Side-chain substitutions in a minibinder against a Piscirickettsia salmonis protein

The starting design is an 80-residue helical minibinder aimed at a tetratricopeptide repeat family protein from Piscirickettsia salmonis, possibly just one domain of it. All structures and binding outcomes here are computed, and none has been checked by experiment.

Target sequence: MPKKIFVFDIDETLLTCPAFHDGLSIINDVPREVSHFCVYGESYEPSYTINREKIAVLMQAILSNNDEIAFVTAGNCSKQEIQFFCGVEYGINLPEDFCFYNKAQYKVYNLREIAAKYNAQYEDVILIDNCKCHTQSASRSGFSAIRADTNNIPLNNDPYDVSST

Starting binder: MIKTDLDEEDMEELFEILLKSLLKNEEYKNAKKSGASKKEIYKIILKHAKKFKKQQKKQGIEISAGELRYLFNRLKKELQ

A model of the two together, with the target as the first chain:
């Protein structure tokens, strides 16, 4: 089985910030007990973890299968901040050399760099992102993509079967 | 009819419109001229982006929280 690289978006995929919402429907669907996690530096609005249990199960499965976790965010989160966040929220210890890109504009450029690093076929690089513009761009470039939002990460299926649903 | 779930072309078009309107926003221009802190500038940009979202909704375009956050982050990068 070829190695798979799961590439996570952060904003509104792993964390939600109420300042960007009109109503409370997203907030009402996410447990309010989730600890406030303020990404250091330029985070001026509180954010809350979403889909914590589902993402933890997925990330633990990825690591136990010797596949890779990477991140591509348009935001300002640092590599150290997301590493700490994943330890606290998901109970995982990311490998020291995990791929991390912040301040991304066109995520396909970062996905190509990730594929090159791992000598991976594009179909084995899987973007998980809440925005259609990013998943569509990734798919058009030959990468795999999963649309994620507060309620739609498909964790009731085999986490490595991203070709359907 | 309300357009949702915006694609790549939609988002590029909206970003260009949003950026142009921000550069003409008097509160933003005055804050830059006066040397306002990064925190104050980001609050103005966020306020502008939220107003833009409401304006687009009146035009039949619903921008999601994730889409708005992406546009906000692009503005931050473009404007420092």
């Amino acid at each position: 089985m070829p190695k798979k690289i799961f590439v996570f978006d952060i904003d509104e995929t792993l964390l939600t910030c109420p300042a960007f919402h009109d109503g409370l429907s997203i907030i009402n669907d996410v447990p309010r007990e989730v600890s406030h996690f303020c990404v250091y530096g330029e985070s001026y609005e509180p954010s809350y973890t979403i889909n914590r249990e589902k993402i933890a199960v997925l990330m633990q499965a990825i690591l136990s299968n010797n596949d890779e976790i990477a991140f591509v965010t348009a935001g300002n989160c640092s590599k150290q901040e997301i590493q700490f966040f994943c330890g606290v929220e998901y109970g995982i210890n990311l490998p020291e050399d995990f791929c991390f890109y912040n301040k991304a504009q066109y995520k396909v450029y970062n996905l190509r760099e990730i594929a090159a690093k791992y000598n991976a076929q594009y179909e084995d690089v899987i973007l998980i992102d809440n925005c259609k513009c990013h998943t569509q761009s990734a798919s058009r470039s030959g990468f795999s993509a999963i649309r994620a939002d507060t309620n739609n990460i498909p964790l009731n299926n085999d986490p490595y079967d991203v070709s359907s649903t | 009819m309300i357009k949702t779930d915006l694609d790549e072309e939609d988002m590029e078009e909206l970003f260009e419109i949003l950026l142009k309107s921000l550069l003409k926003n008097e509160e933003y221009k005055n804050a830059k001229k006066s040397g306002a802190s990064k925190k104050e500038i980001y609050k103005i940009i966020l306020k502008h982006a939220k107003k833009f979202k409401k304006q687009q909704k009146k035009q039949g375009i619903e921008i999601s929280a994730g889409e708005l956050r992406y546009l906000f982050n692009r503005l931050k990068k473009e404007l420092q």

The binder sits mostly against target loops. Its helix 4 runs past the target's Asp11, Glu12, Ala74 and Gln105, while binder residues Leu46, Ala65, Leu68, Arg69 and Phe72 gather around the target's Phe20. Helix 3 also reaches the target's Asp22, Glu42 and Tyr44. Helix 1 and the loop before it bring several acidic side chains to the target's Tyr106, Lys132, Cys133, Arg140 and Arg147. Substitutions always refer to the binder, and each mutant is built on the current lead, initially this design.

1. With asparagine in place of Gly66 and glutamate in place of Leu68, predicted affinity falls steeply. Gly66 only grazes the target's Glu12, Asn130 and Cys131, and Leu68 rests against its Phe20. The mutant cannot be placed reliably, so its contacts are unknown. Crowding at 66 or a charge beside the aromatic ring could be responsible, but the pair cannot be separated.

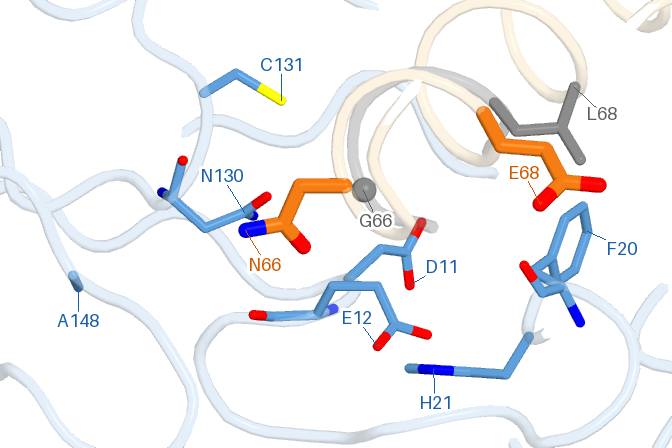
Asparagine 66 and glutamate 68 laid onto the starting pose near target Glu12, Phe20, Asn130 and Cys131, with old side chains gray, new ones orange and target residues blue. Here and below, any dashes link polar atoms that lie close in one sampled model; the text goes by what most predictions agree on, which may be fewer bonds.

2. The mutant with asparagine in place of Lys77 has an estimated affinity higher than the current lead's. The lysine hydrogen-bonds to the backbone of target Lys103. Asparagine bonds to the backbone of target Ala74 instead, while lying against Lys103. A short, neutral amide probably suits this loop better than a flexible cation near another lysine. This becomes the current lead.

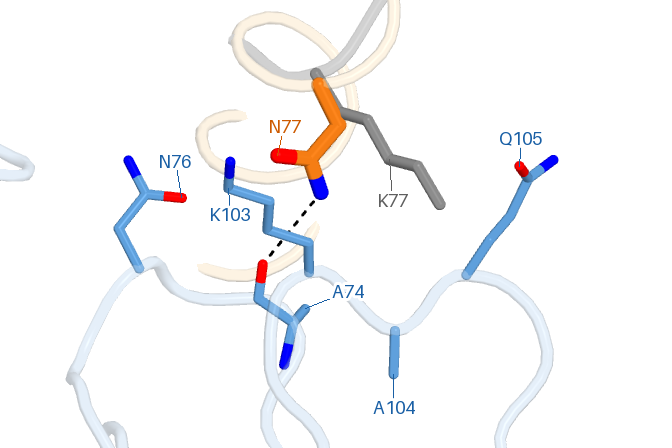
Asparagine in place of Lys77, with target Ala74, Lys103 and Gln105.

3. Next is asparagine in place of Asp5, which leaves modelled binding essentially unaffected. Aspartate touches target Lys132 and forms a salt bridge with Arg147, whereas asparagine keeps a hydrogen bond to Arg147. The salt bridges from binder Glu8 and Arg69 also disappear, so these charge pairs seem dispensable. Asp5 stays.

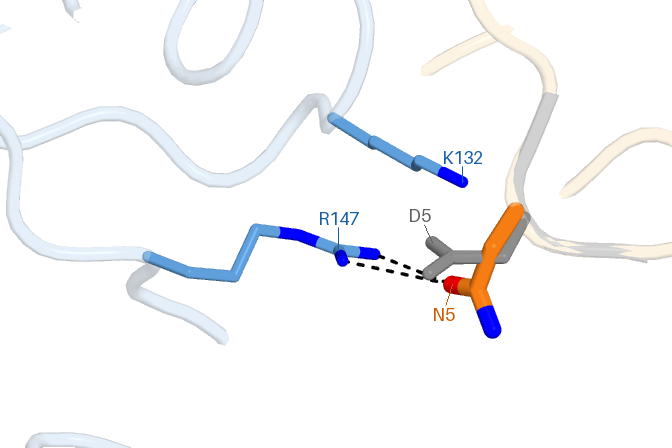
Asparagine in place of Asp5, with target Lys132 and Arg147.

4. With phenylalanine in place of Leu68, predicted affinity stays level. Both side chains lie against target Phe20, and contacts elsewhere are both gained and lost. The site apparently accepts a larger hydrophobic group without rewarding it, and Leu68 is kept.

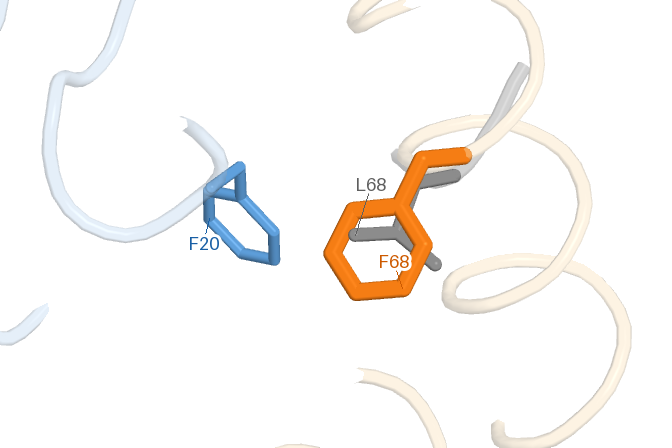
Phenylalanine in place of Leu68, beside target Phe20.

5. Glutamine in place of Glu8 plus tyrosine in place of Arg69 gives an estimated affinity close to the current lead's. Glutamine loses the glutamate's bonds to target Gln136, Ser137 and Arg140. Tyrosine gives up salt bridges to target Asp11 and Glu12 but sits against Asp11, Cys17 and Phe20, and binder Asn73 loses its bond to Asp11. Ring packing may offset the missing polar contacts. Neither substitution is kept.

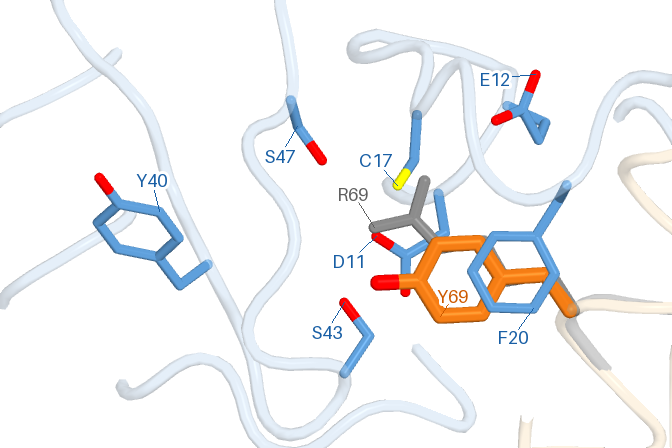
Tyrosine in place of Arg69, among target Asp11, Glu12, Cys17 and Phe20.

6. Alanine in place of Lys38 has no appreciable effect on computed binding. Either residue merely brushes target Tyr44, so there seems little to lose here, although some contacts from binder Glu8 and Tyr42 drop away. The current lead stands.

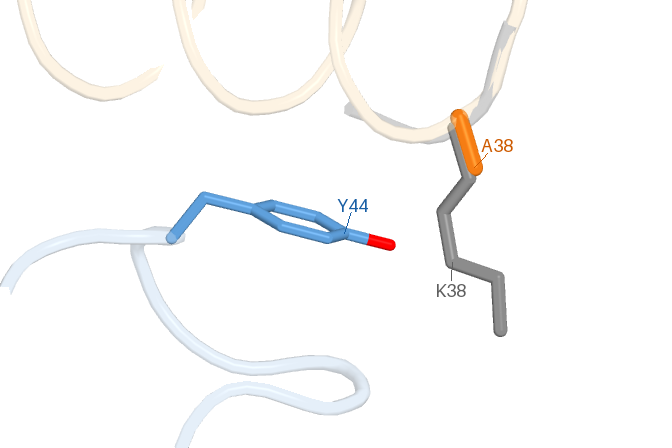
Alanine in place of Lys38, near target Tyr44.

7. For tryptophan in place of Glu9, predicted affinity holds steady. The salt bridge to target Arg140 gives way to a glancing contact with the same residue. That bridge probably contributes little, and the large ring finds almost nothing to cover. Glu9 remains.

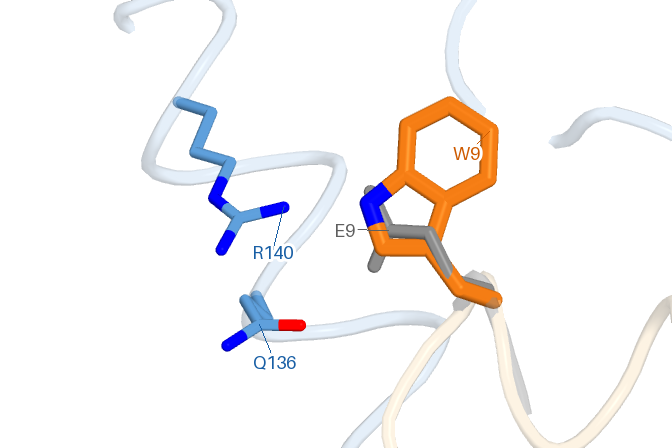
Tryptophan in place of Glu9, with target Gln136 and Arg140.

8. The mutant with phenylalanine in place of Leu46 is estimated to bind about as well as the current lead. The ring keeps leucine's contact with target Phe20 and adds Ala19. However, binder Lys50 loses its hydrogen bond to the Ala19 backbone, and binder Tyr42 leaves target Tyr44. It looks like an even trade, and it is not carried forward.

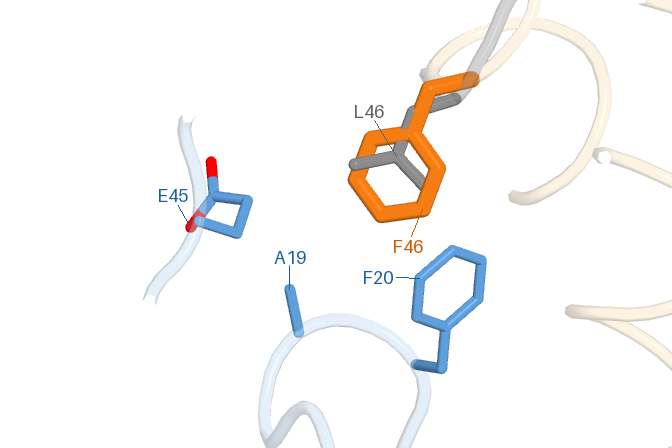
Phenylalanine in place of Leu46, with target Ala19, Phe20 and Glu45.

9. Here phenylalanine in place of Glu9 comes with tryptophan in place of Phe72, and modelled binding is diminished. Position 9 loses its bridge to target Arg140 and makes no lasting contact. Tryptophan still meets target Phe20 and also reaches Ser43, while binder Asp5 swaps its bridge from target Arg147 to Lys132. Since an aromatic at 9 is tolerated in mutant 7, bulk at 72 is a reasonable suspect, though it is never tested alone. Both are dropped.

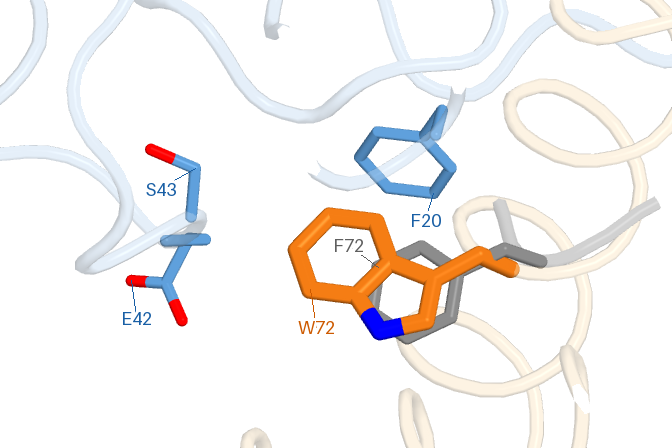
Tryptophan in place of Phe72, with target Phe20, Glu42 and Ser43.

10. With tryptophan in place of Met11, predicted affinity drops sharply. Both residues touch target Cys133, but the whole binder shifts, and its Asp5, Glu8 and Glu9 lose bonds to target Arg147, Gln136 and Arg140 respectively. The rigid indole probably cannot fit where the flexible methionine does. Met11 stays.

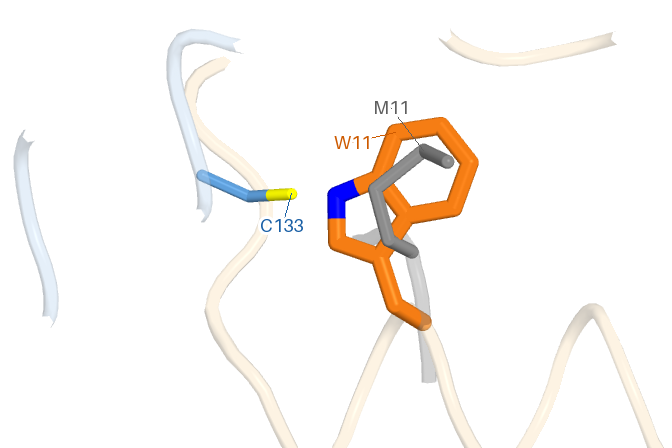
Tryptophan in place of Met11, beside target Cys133.

11. Histidine in place of Arg69 puts estimated affinity above that of the current lead. Histidine still lies against target Asp11, Glu12 and Phe20, with a hydrogen bond to Glu12 replacing the salt bridges. Binder Glu8 and Glu12 lose contacts with target Gln136 and Tyr106 respectively. A compact polar ring may matter more here than charge, and the larger tyrosine in mutant 5 makes no such bond. This is the new current lead.

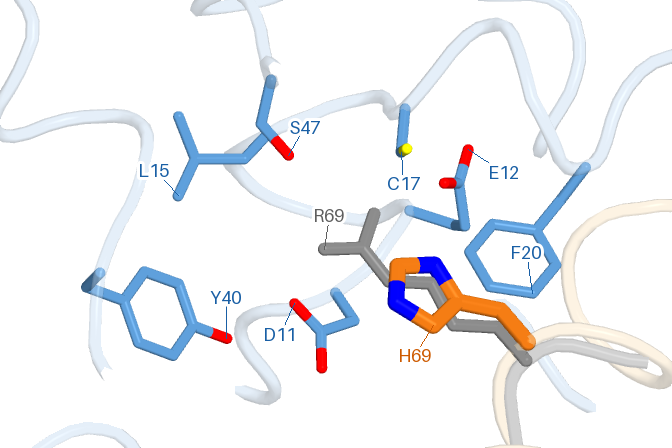
Histidine in place of Arg69, among target Asp11, Glu12, Cys17 and Phe20.

12. Glycine in place of Asp5 together with valine in place of Arg74 leaves computed binding about the same. Glycine loses the bridge to target Arg147 but bonds to Lys132 through backbone, and valine touches target Gln105 as arginine does. Again, charge at 5 looks optional. Neither is adopted.

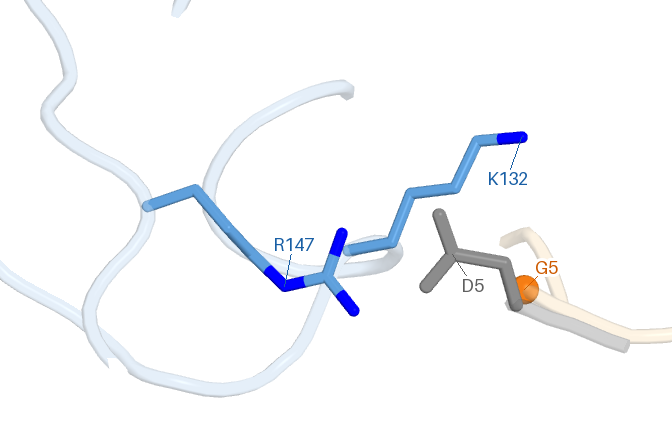
Glycine in place of Asp5, with target Lys132 and Arg147.

13. With glutamate in place of Asp7 and leucine in place of Glu8, predicted affinity stays level. The longer acid at 7 goes from a marginal contact to resting on target Gln136 and bridging to Arg140. Leucine trades a hydrogen bond with target Ser137 for contact with Tyr106, which binder Glu12 also regains. The contacts do not explain why nothing improves, and the current lead stands.

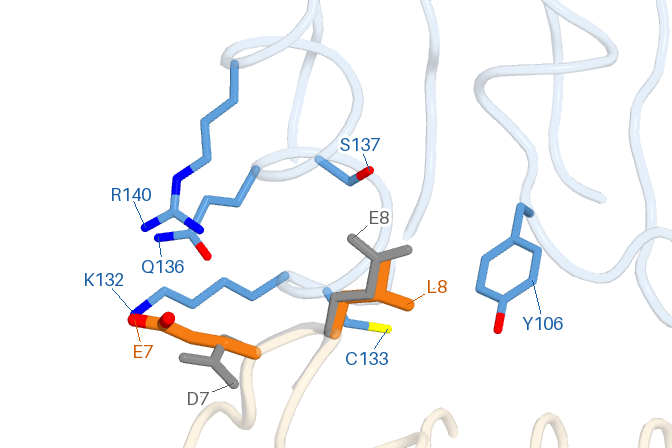
Glutamate in place of Asp7 and leucine in place of Glu8, with target Tyr106, Gln136, Ser137 and Arg140.

14. Asparagine in place of Lys38 plus arginine in place of Lys53 gives an estimated affinity similar to the current lead's. Lys38 now bridges to target Glu42, and asparagine gives that up. Arginine keeps the bridge to target Asp22 and adds a hydrogen bond to the Phe20 backbone. The effects may cancel or both be small, and the lysines are retained.

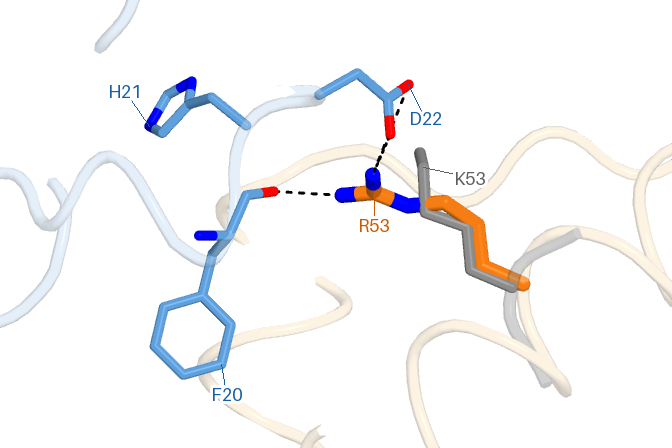
Arginine in place of Lys53, with target Phe20, His21 and Asp22.

15. Now take methionine in place of Glu8 with aspartate in place of Glu12: modelled binding is enhanced. Methionine gives up the bond to target Ser137 and lies across Tyr106 and Cys133. Aspartate rests against Tyr106 and hydrogen-bonds to it, where glutamate only skims it. Binder Asp5 also gains a backbone bond with target Lys132. Leucine at 8 brings no gain in mutant 13, so methionine's reach, the shorter acid or both may be responsible. The pair joins the current lead.

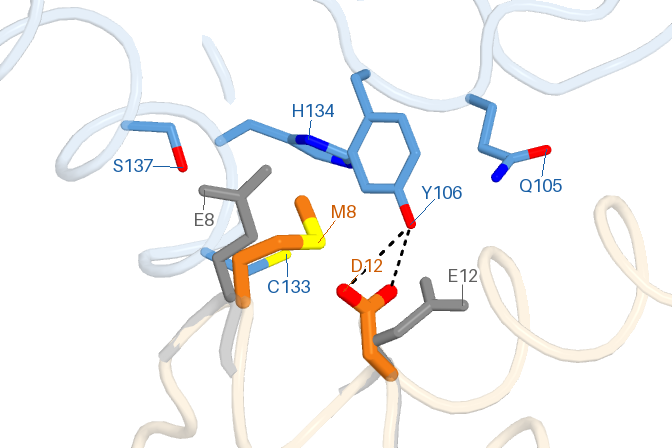
Methionine in place of Glu8 and aspartate in place of Glu12, with target Tyr106, Cys133 and Ser137.

16. For histidine in place of Lys53, predicted affinity is about unchanged. In the current lead the lysine hardly reaches target Asp22, and histidine does no more. Binder Lys50 loses its bond to the target Ala19 backbone at no evident cost. Position 53 seems peripheral, and Lys53 stays.

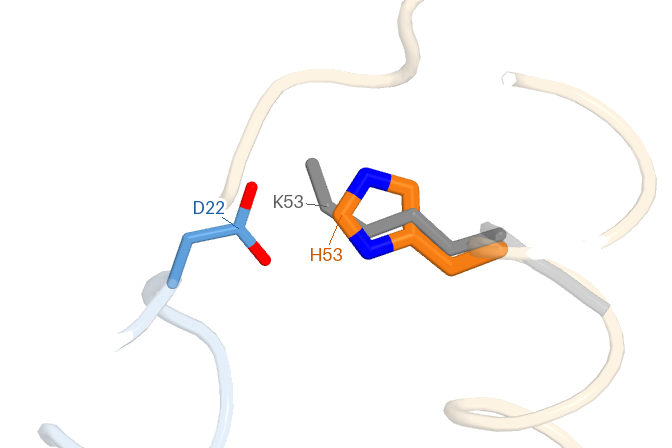
Histidine in place of Lys53, near target Asp22.

The best design overall is mutant 15, carrying Met8, Asp12, His69 and Asn77. Its interface is modelled with confidence, and it is predicted to bind far better than the starting design.

Final binder: MIKTDLDMEDMDELFEILLKSLLKNEEYKNAKKSGASKKEIYKIILKHAKKFKKQQKKQGIEISAGELHYLFNRLKNELQ

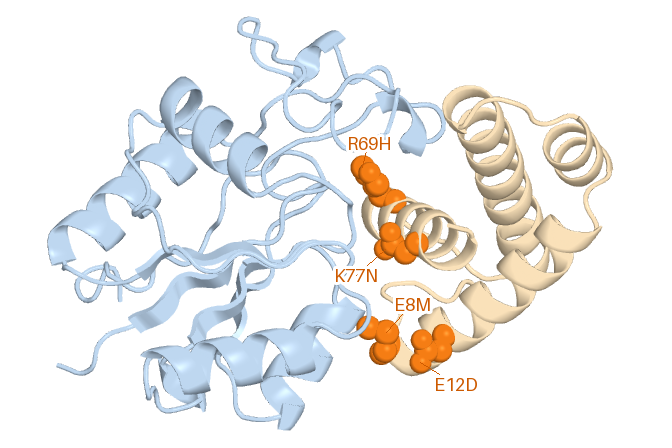
The final complex, with the target pale blue, the binder pale orange and the side chains that differ from the start as orange spheres.

The predictions favor a hydrophobic cradle for target Phe20, built from binder Leu46, Ala65, Leu68 and Phe72, with no reward for larger rings. Along helix 4 they favor compact hydrogen-bonding side chains: His69 for target Glu12 and Asn77 for the target Ala74 backbone, with Asn73 retained against target Asp11. On helix 1 they favor flexible methionines at 8 and 11 against target Cys133, with the one at 8 accompanied by a short acid at 12 that bonds to target Tyr106. Salt bridges from binder positions 5, 9, 38 and 53 appear to count for little. The substitutions to avoid are tryptophan at 11, asparagine at 66 combined with glutamate at 68, and phenylalanine at 9 combined with tryptophan at 72.